Target, a tetratricopeptide repeat-containing protein from Paracoccaceae (possibly one domain of it): MELDETVAERIDFLAEEGNALLDGQGDWRGAIEVWKKALGMLPAPDTQWSQAVWLYASIGSAWLEGGDRDNALQAFDNAYRSEDGHLNPFVLLNLGSLLRGRDDEAAVQLLLRAYMLEGGEIFADGNESDLKFLAEHVDLTRPVG
Starting binder, a 63-residue minibinder: MSEKEKYKEEMKNGFVKIHGFVVKLENGRLVITPIPDSSENVPKEEASEILDAVVELYEESKK

The two are predicted to dock like this:
């Protein structure tokens, strides 16, 4: 099923507006508002569209900026359930990280998937504790050769 | 965020970058050893099957 070109273009515009609000101004509330508007333009269910993964992941990131881990978890779970979300290392990493202490086995499985896709590098710059957590359940300590 | 944008472009082409690993069970634990310079782009369906298989081995290691 193909999204109308005009609708897709408006979603891209709103998506970039949200990027500017969050990354350029630190306005996480405004960014969420804009990205939710973009989601509202997708025919139901929004999770079937390739745009949904990116929009929900963006909203999740904004909720993390605002310190609301419950809403961040919901957003990243929606991203994971969206088309190709289960293969997106950024989604896997953040959802796994947020599930620690809530569902540790799901957290291990998601972090393991992120590690298989990107290796240890995705855990740098703020997710070092998630790699340590994963290493408590899976042996990651020895490179070949 | 630039990281999510990076994966957005890769996914549009129907391929996923994945690293090479040696995966084995030792002493009742899953051991994953990366192979240097082994990343390649594979079809989405193949990547999904690989990840599912490794998670299944992890689940088996807990028994």
């Amino acid at each position: 099923m193909e999204l109308d070109e005009t609708v897709a273009e408006r979603i891209d515009f709103l998506a970039e507006e949200g990027n500017a609000l969050l990354d350029g101004q630190g306005d996480w509330r405004g960014a969420i508002e804009v990205w939710k508007k973009a989601l509202g333009m997708l025919p139901a269910p929004d999770t079937q569209w390739s745009q949904a993964v990116w929009l929900y992941a963006s909203i999740g990131s904004a909720w993390l900026e605002g310190g609301d881990r419950d809403n961040a978890l919901q957003a990243f779970d929606n991203a994971y359930r969206s088309e190709d979300g289960h293969l997106n290392p950024f989604v896997l990493l953040n959802l796994g990280s947020l599930l620690r202490g809530r569902d540790d086995e799901a957290a291990v499985q998601l972090l393991l998937r992120a590690y298989m896709l990107e290796g240890g590098e995705i855990f740098a710059d703020g997710n070092e504790s998630d790699l340590k957590f994963l290493a408590e359940h899976v042996d990651l300590t020895r490179p070949v050769g | 965020m630039s990281e999510k944008e990076k994966y957005k472009e890769e996914m549009k082409n129907g391929f996923v970058k994945i690293h090479g690993f040696v995966v084995k069970l030792e002493n009742g634990r899953l051991v994953i050893t990366p192979i240097p310079d082994s990343s390649e782009n594979v079809p989405k369906e193949e990547a999904s099957e690989i990840l599912d298989a490794v998670v299944e081995l992890y689940e088996e290691s807990k028994k």

The structures and the outcomes below are all computed, none of them measured, so whether any of these designs really binds is unknown.

The target site is a run of helices and the loops between them. Its greasy surface includes W54, L87, F90, M116, L117 and V138, and acids are scattered around it: E16, D23, D84, E105, E118 and D139. R113 is a basic exception. The starting binder lays two helices and a small sheet on this surface. Its helix 1 (K4, Y7, M11) meets W54, F90, E118, D84 and L87. Its helix 2 runs from K44, beside D84, to K62, beside E105, with L51, V54, V55 and Y58 between them. Its strand 3 pairs backbone to backbone with D139 of the target, while I32 packs on M116, V138 and L140. This design is the first reference.

Trial 1 makes one change, V55→A, in helix 2 of the binder. V55 packs on Q109 and R113 of the target. Variant V55→A, predicted target affinity versus the reference: much lower. The reference stays. A55 keeps only a hydrogen bond from its backbone to Q109, and K4 and E5 at the far end lose their packing on W54. The likely reason is size: alanine has too little side chain to cover what valine covers.

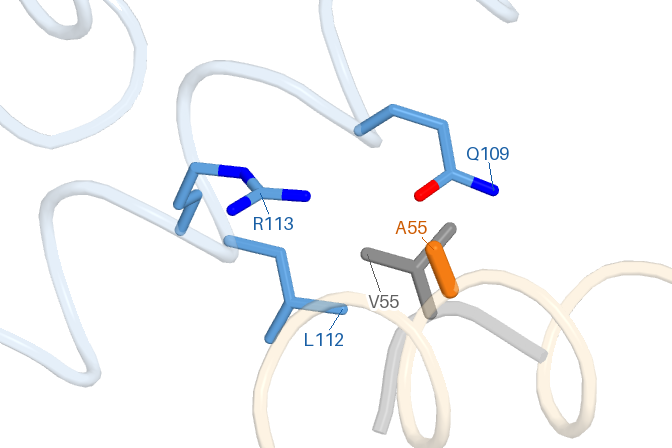
Close-up of V55→A, with the old side chain in gray, the new one in orange and target residues Q109, L112 and R113 in blue. The close-ups each come from a single predicted structure, whose polar contacts are dashed; the text counts only contacts that most of the models share.

Trial 2 pairs F21→T, in strand 2, with S48→Y, in helix 2. F21 packs on Y115 and M116 of the target, and S48 on L87. Re: F21→T with S48→Y on this binder, the prediction is that it binds the target far more loosely. Neither change is kept. T21 still touches Y115 and M116, while Y48 stays on L87 and adds a hydrogen bond to D84. The local contacts don't explain so large a drop, and the pair leaves the blame unassigned.

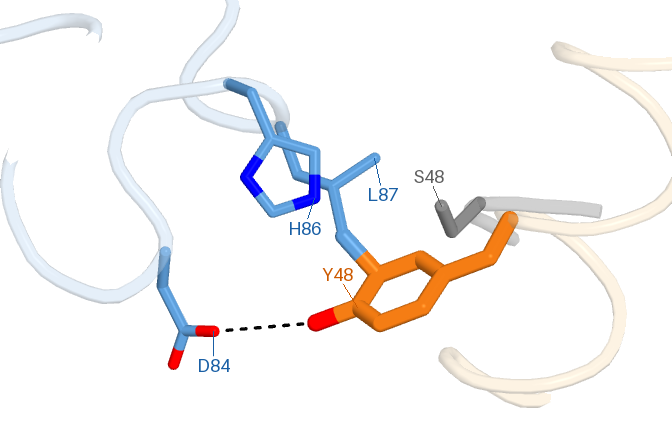
Close-up of S48→Y, with target residues D84, H86 and L87.

Trial 3 changes M11→I in helix 1. M11 packs on D84 and L87 of the target. Carrying M11→I, the binder is probably weaker than the reference, which stands. I11 holds no lasting contact with the target, and K4 and E5 again lose W54. Isoleucine is shorter than methionine, so it may simply not reach D84 and L87.

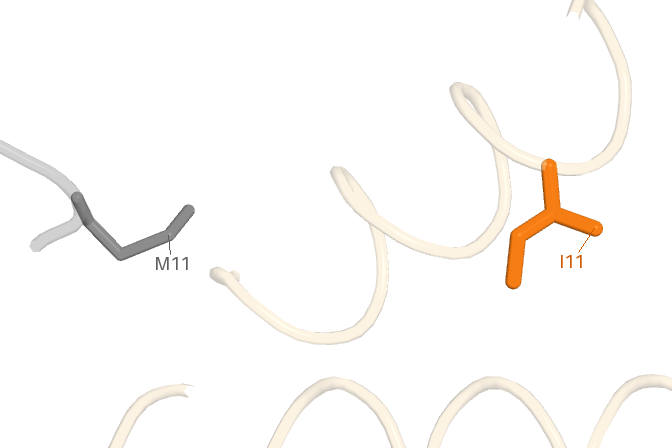
Close-up of M11→I, with the old binder laid onto the new pose and no target residue close enough to be drawn.

Trial 4 returns to the same position with M11→Y, again replacing a methionine that sits on D84 and L87. Variant M11→Y, modelled target affinity versus the reference: similar. The change is not carried forward. Y11 keeps D84 and L87, adds W54 and N88, and hydrogen-bonds to the backbone of L87 and N88. A long side chain seems to be tolerated here, though the extra contacts bring no predicted gain.

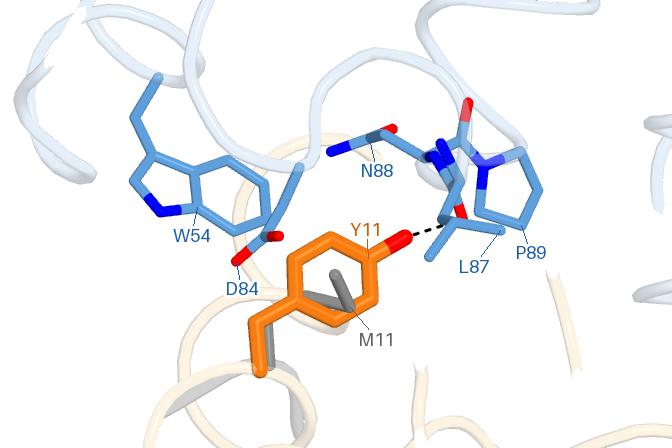
Close-up of M11→Y, with target residues W54, D84, L87, N88 and P89.

Trial 5 changes E3→K near the start of helix 1, where E3 only grazes F90 of the target. Re: E3→K on this binder, it is expected to bind the target about as well as the reference, which is retained. K3 forms a hydrogen bond to the backbone of I122, and K4 gains one to N19, while E5 loses W54. The reversed charge is apparently of little consequence at this edge.

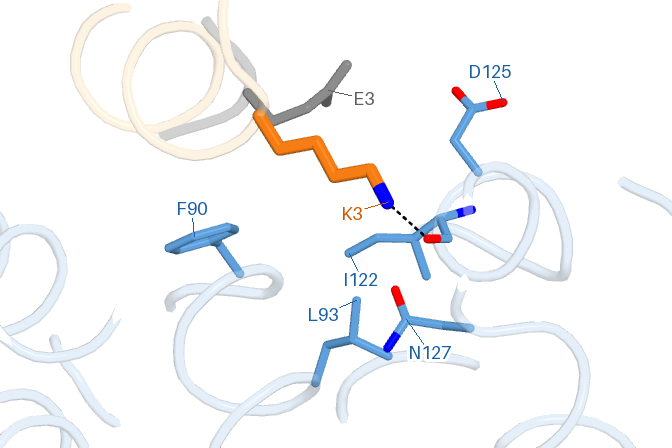
Close-up of E3→K, with target residues F90, L93, I122, D125 and N127.

Trial 6 changes M1→V at the loose N-terminus, where M1 has only slight contact with N19 and D23 of the target. Carrying M1→V, the binder is probably no different from the reference, and the reference remains. V1 has no lasting contact. With so little touching before the change, there is probably little to lose.

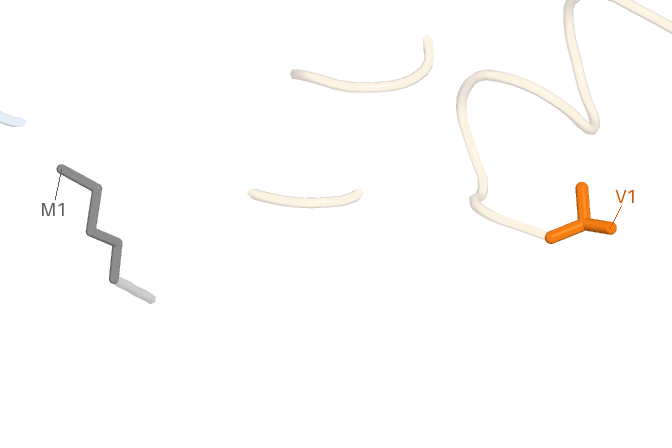
Close-up of M1→V, with the old binder laid onto the new pose and no target residue close enough to be drawn.

Trial 7 combines K4→R, in helix 1, with P34→L, at the end of strand 3. K4 packs on W54 and F90 of the target and hydrogen-bonds to S58; P34 packs on P143. Variant K4→R with P34→L, predicted target affinity versus the reference: higher. This double change becomes the new reference. R4 forms a salt bridge with D23, hydrogen-bonds to N19 and S58, and packs on S58 and F90. L34 packs on Y115 instead of P143. Arginine's charge and length suit a neighborhood with an acid in it, but the two changes arrive together and the gain can't be divided between them.

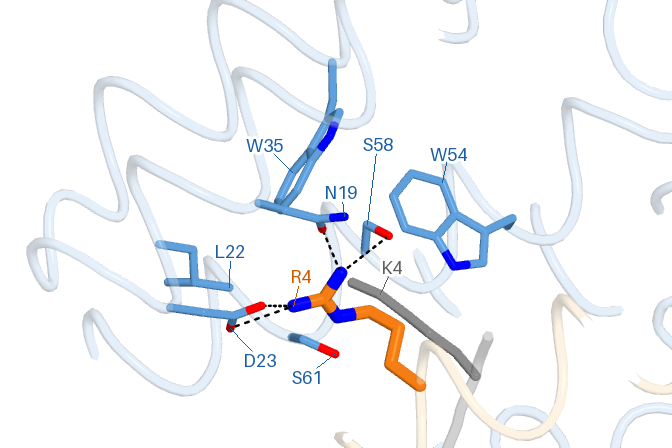
Close-up of K4→R, with target residues N19, L22, D23, W35, W54, S58 and S61.

Trial 8 changes R4→M and E5→A, side by side in helix 1. R4 holds D23, N19, S58 and F90 of the target; E5 hydrogen-bonds to N19 but sits near the like-charged E16. Re: R4→M with E5→A on this binder, the prediction is binding much like the reference, which is kept. M4 trades its polar links for packing on W54, A57 and F90, and A5 touches nothing steadily. Greasy packing may make up for the lost polar contacts, or removing E5 from beside E16 may help; the pair can't say which.

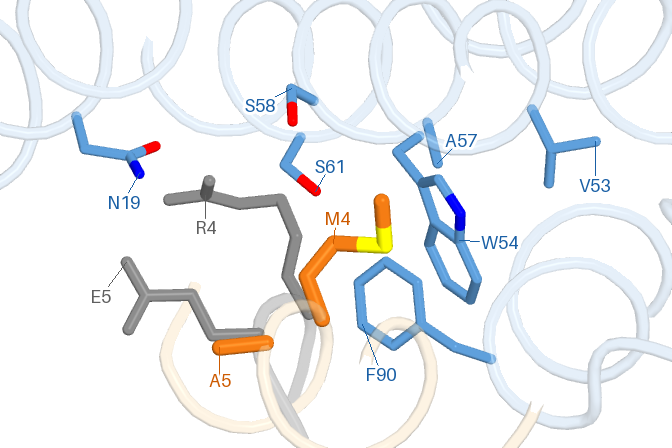
Close-up of R4→M and E5→A, with target residues N19, V53, W54, A57, S58, S61 and F90.

Trial 9 changes Y7→W, in helix 1, and L34→R, in strand 3. Y7 packs on P89, F90, E118 and I122 of the target and hydrogen-bonds to E118; L34 packs on Y115. Carrying Y7→W and L34→R, the binder is probably far weaker than the reference, which stands. W7 has no steady contact, R34 just grazes T141, and R4 loses N19 and D23. Tryptophan is bulkier than tyrosine and may not fit the same place, though the change at 34 could share the blame.

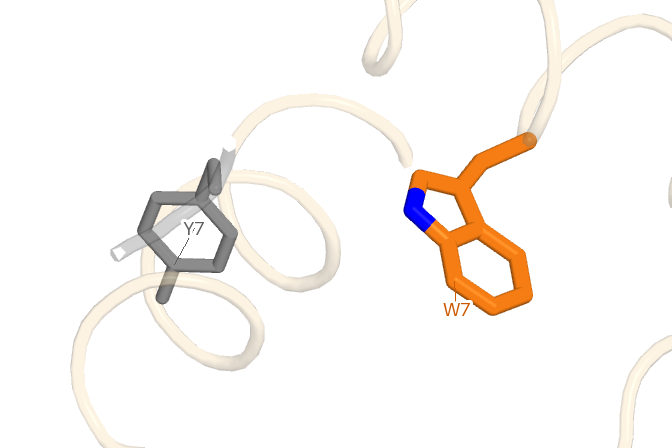
Close-up of Y7→W, with the old binder laid onto the new pose and no target residue close enough to be drawn.

Trial 10 changes F21→V, in strand 2, and I32→W, in strand 3. F21 packs on M116 of the target. I32 packs on M116 and V138, and its backbone pairs with D139 and T141. Variant F21→V with I32→W, computed target affinity versus the reference: much lower. Neither change is adopted. V21 still packs on M116, but W32 keeps only V138, and the backbone pairing at 32 is gone, as is that between L30 and D139. A side chain as large as tryptophan may be too big for this strand, an inference the pairing with F21→V leaves open.

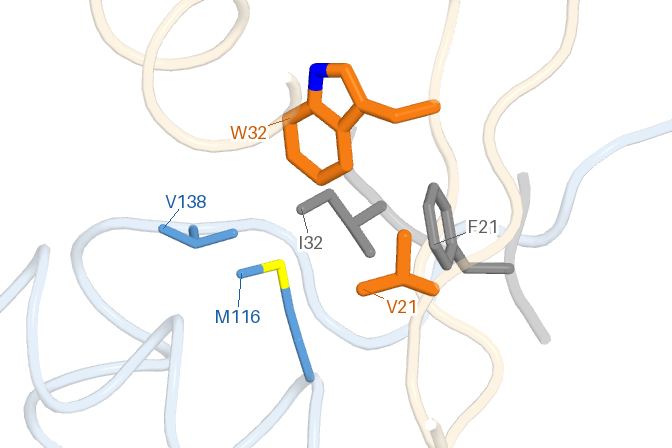
Close-up of I32→W and F21→V, with the old binder laid onto the new pose and target residues M116 and V138.

Trial 11 changes K44→E and E59→A, at opposite ends of helix 2. K44 packs on D84 of the target and forms a salt bridge with it; E59 hydrogen-bonds to Q109. Re: K44→E with E59→A on this binder, it is predicted to bind the target more loosely. The reference is unchanged. E44 has no steady contact, A59 only brushes E105 and Q109, and R4 loses N19 and D23. An acid in place of K44 should be repelled by D84, but the loss of E59 may matter as well.

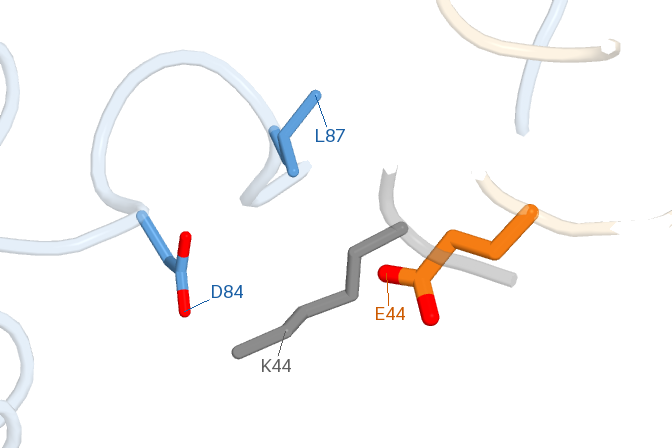
Close-up of K44→E, with target residues D84 and L87.

Trial 12 changes H19→Y in the loop between strands 1 and 2. H19 packs on E118 of the target and pairs backbone to backbone with M116. Carrying H19→Y, the binder is probably stronger than the reference, and it takes over as the reference. Y19 keeps both contacts and adds packing on L117 and G119. This change stands alone, so the predicted gain belongs to it; tyrosine's larger aromatic ring likely covers more of the surface.

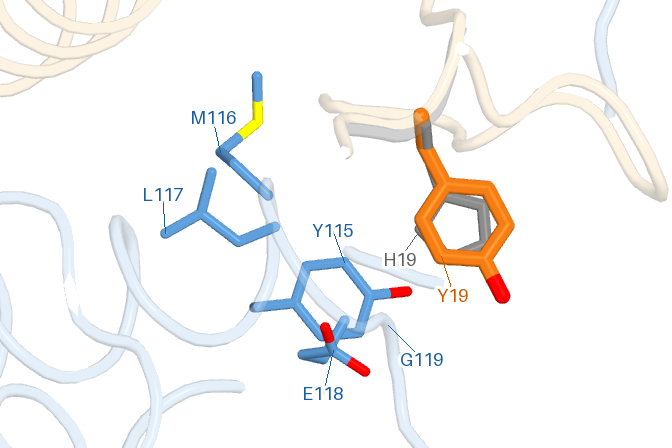
Close-up of H19→Y, with target residues Y115, M116, L117, E118 and G119.

Trial 13 changes M11→L, in helix 1, and V42→K, in strand 4. M11 packs on D84 and L87 of the target; V42 touches nothing. Variant M11→L with V42→K, modelled target affinity versus the reference: lower. Both changes are dropped. L11 keeps D84 and picks up V53 but loses L87, and K42 is as free of contacts as V42. Leucine is shorter than methionine, which may explain the lost L87, though V42→K isn't ruled out as a cause.

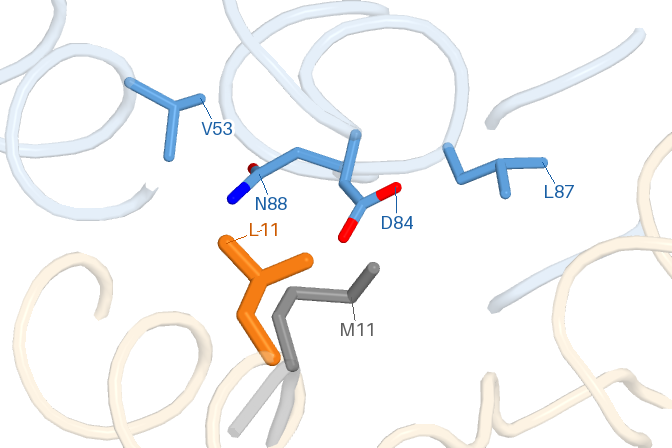
Close-up of M11→L, with target residues V53, D84, L87 and N88.

Trial 14 changes R29→D in strand 3. The R29 side chain hydrogen-bonds to the backbone of A135 and E136 of the target. Re: R29→D on this binder, it is expected to bind the target just about as well as the reference, which stays in place. D29 has no steady contact, and K62 loses its packing on E105. The hydrogen bonds from R29 therefore look dispensable in the model.

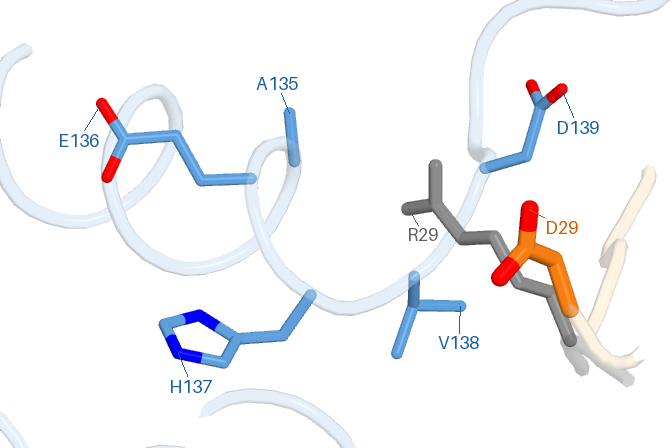
Close-up of R29→D, with target residues A135, E136, H137, V138 and D139.

Trial 15 changes N13→S in the loop after helix 1, where N13 doesn't touch the target. Carrying N13→S, the binder is probably no different from the reference, and the change is left out. S13 doesn't touch the target either. A small polar residue replaces another away from the interface, so little effect is unsurprising.

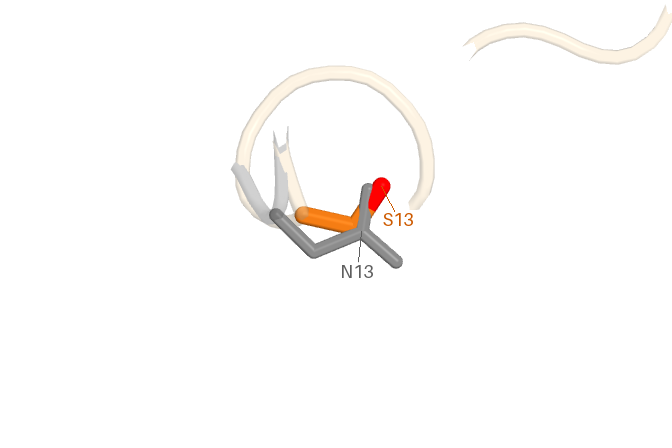
Close-up of N13→S, with no target residue close enough to be drawn.

Trial 16 changes G20→K, in the loop, and F21→A, in strand 2. G20 has no contact with the target; F21 packs on M116. Variant G20→K with F21→A, predicted target affinity versus the reference: higher. The pair is carried forward as the new reference. A21 still packs on M116, K20 touches nothing steadily, and Y58 regains L112, while Y19 loses L117 and R29 loses its hydrogen bonds to A135 and E136. The contacts don't account for the gain, and neither change can claim it alone.

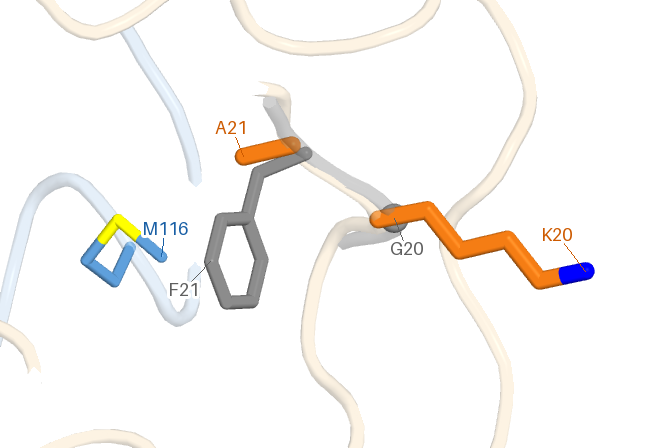
Close-up of F21→A and G20→K, with target residue M116.

Trial 17 changes L34→F, in strand 3, and K62→E, near the end of helix 2. L34 packs on Y115 of the target; K62 forms a salt bridge with E105. Re: L34→F with K62→E on this binder, the prediction is looser binding to the target. The reference holds. F34 touches more, packing on Y115, M116 and G119, but E62 now sits near the like-charged E105, and Y19 loses its pairing with M116. Charge repulsion at E105 is a plausible cause, though the phenylalanine isn't cleared.

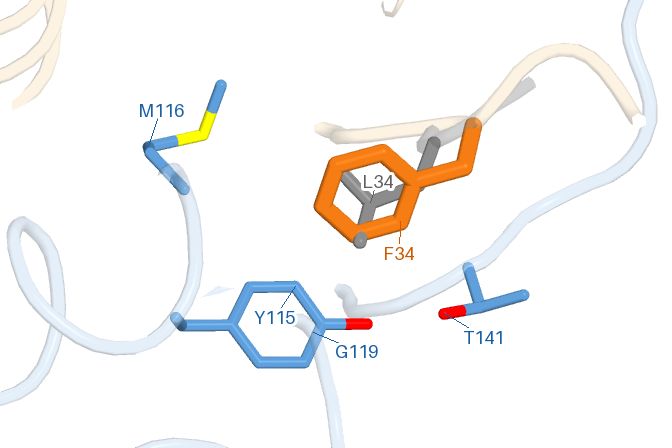
Close-up of L34→F, with target residues Y115, M116, G119 and T141.

Trial 18 changes R4→K, in helix 1, and L51→F, in helix 2. R4 forms a salt bridge with D23 of the target, hydrogen-bonds to N19 and S58, and packs on W35, S58 and F90; L51 packs on R113, M116 and L117. Carrying R4→K and L51→F, the binder is probably weaker than the reference, which is kept. K4 loses the links to N19 and D23 but packs on W54, S58 and F90. F51 keeps all its old partners and adds L87. The contacts don't settle which change does the harm.

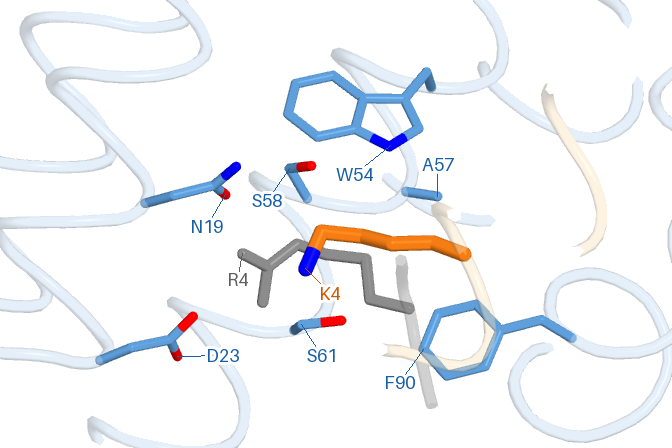
Close-up of R4→K, with target residues N19, D23, W54, A57, S58, S61 and F90.

The best design overall is the reference from trial 16. It carries K4→R, P34→L, H19→Y, G20→K and F21→A, and is predicted to bind far better than the starting binder.

Final binder: MSEREKYKEEMKNGFVKIYKAVVKLENGRLVITLIPDSSENVPKEEASEILDAVVELYEESKK

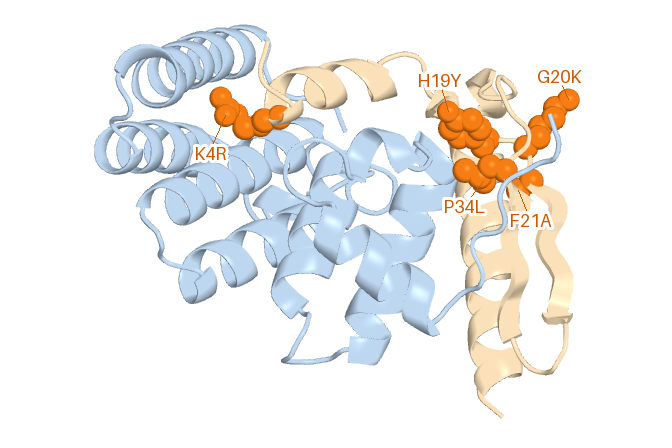
The whole final complex, with the target in pale blue, the binder in pale orange and the side chains that differ from the start as orange spheres.

What this target wants, as far as the predictions favor anything, is a greasy core with charges matched around it. In helix 2, position 55 needs more than alanine; valine over Q109 and R113 is favored. L51, V54 and Y58 cover the neighboring surface, and L51→F appears only in a losing pair. In helix 1, position 11 favors a side chain that reaches both D84 and L87: methionine and tyrosine do, while isoleucine, and leucine in its pair, lose L87 and fare worse. Y7, against F90 and E118, is best left alone, given the steep drop when Y7→W and L34→R come together.

Position 19 gives the clearest gain, with tyrosine favored over histidine. In strand 3, I32 sits against M116 and V138 while its backbone pairs with the target, and tryptophan there is a poor bet, with the doubt that F21→V came with it. Position 21 is harder to read: every residue tried there keeps M116, yet only alanine, beside K20, comes with a gain.

Around the rim, the target's acids favor basic partners: K44 by D84 and K62 by E105, with acids at either place best avoided, although both were tested only in pairs. R4 by D23 belongs to a winning pair, but methionine, together with E5→A, does about as well, so its salt bridge isn't shown to be essential. Position 34 goes with a gain as leucine and with losses as arginine or phenylalanine, always in company. Positions 1, 3, 13 and 29 tolerate the single changes tried, which makes them the places where a change is expected to cost least.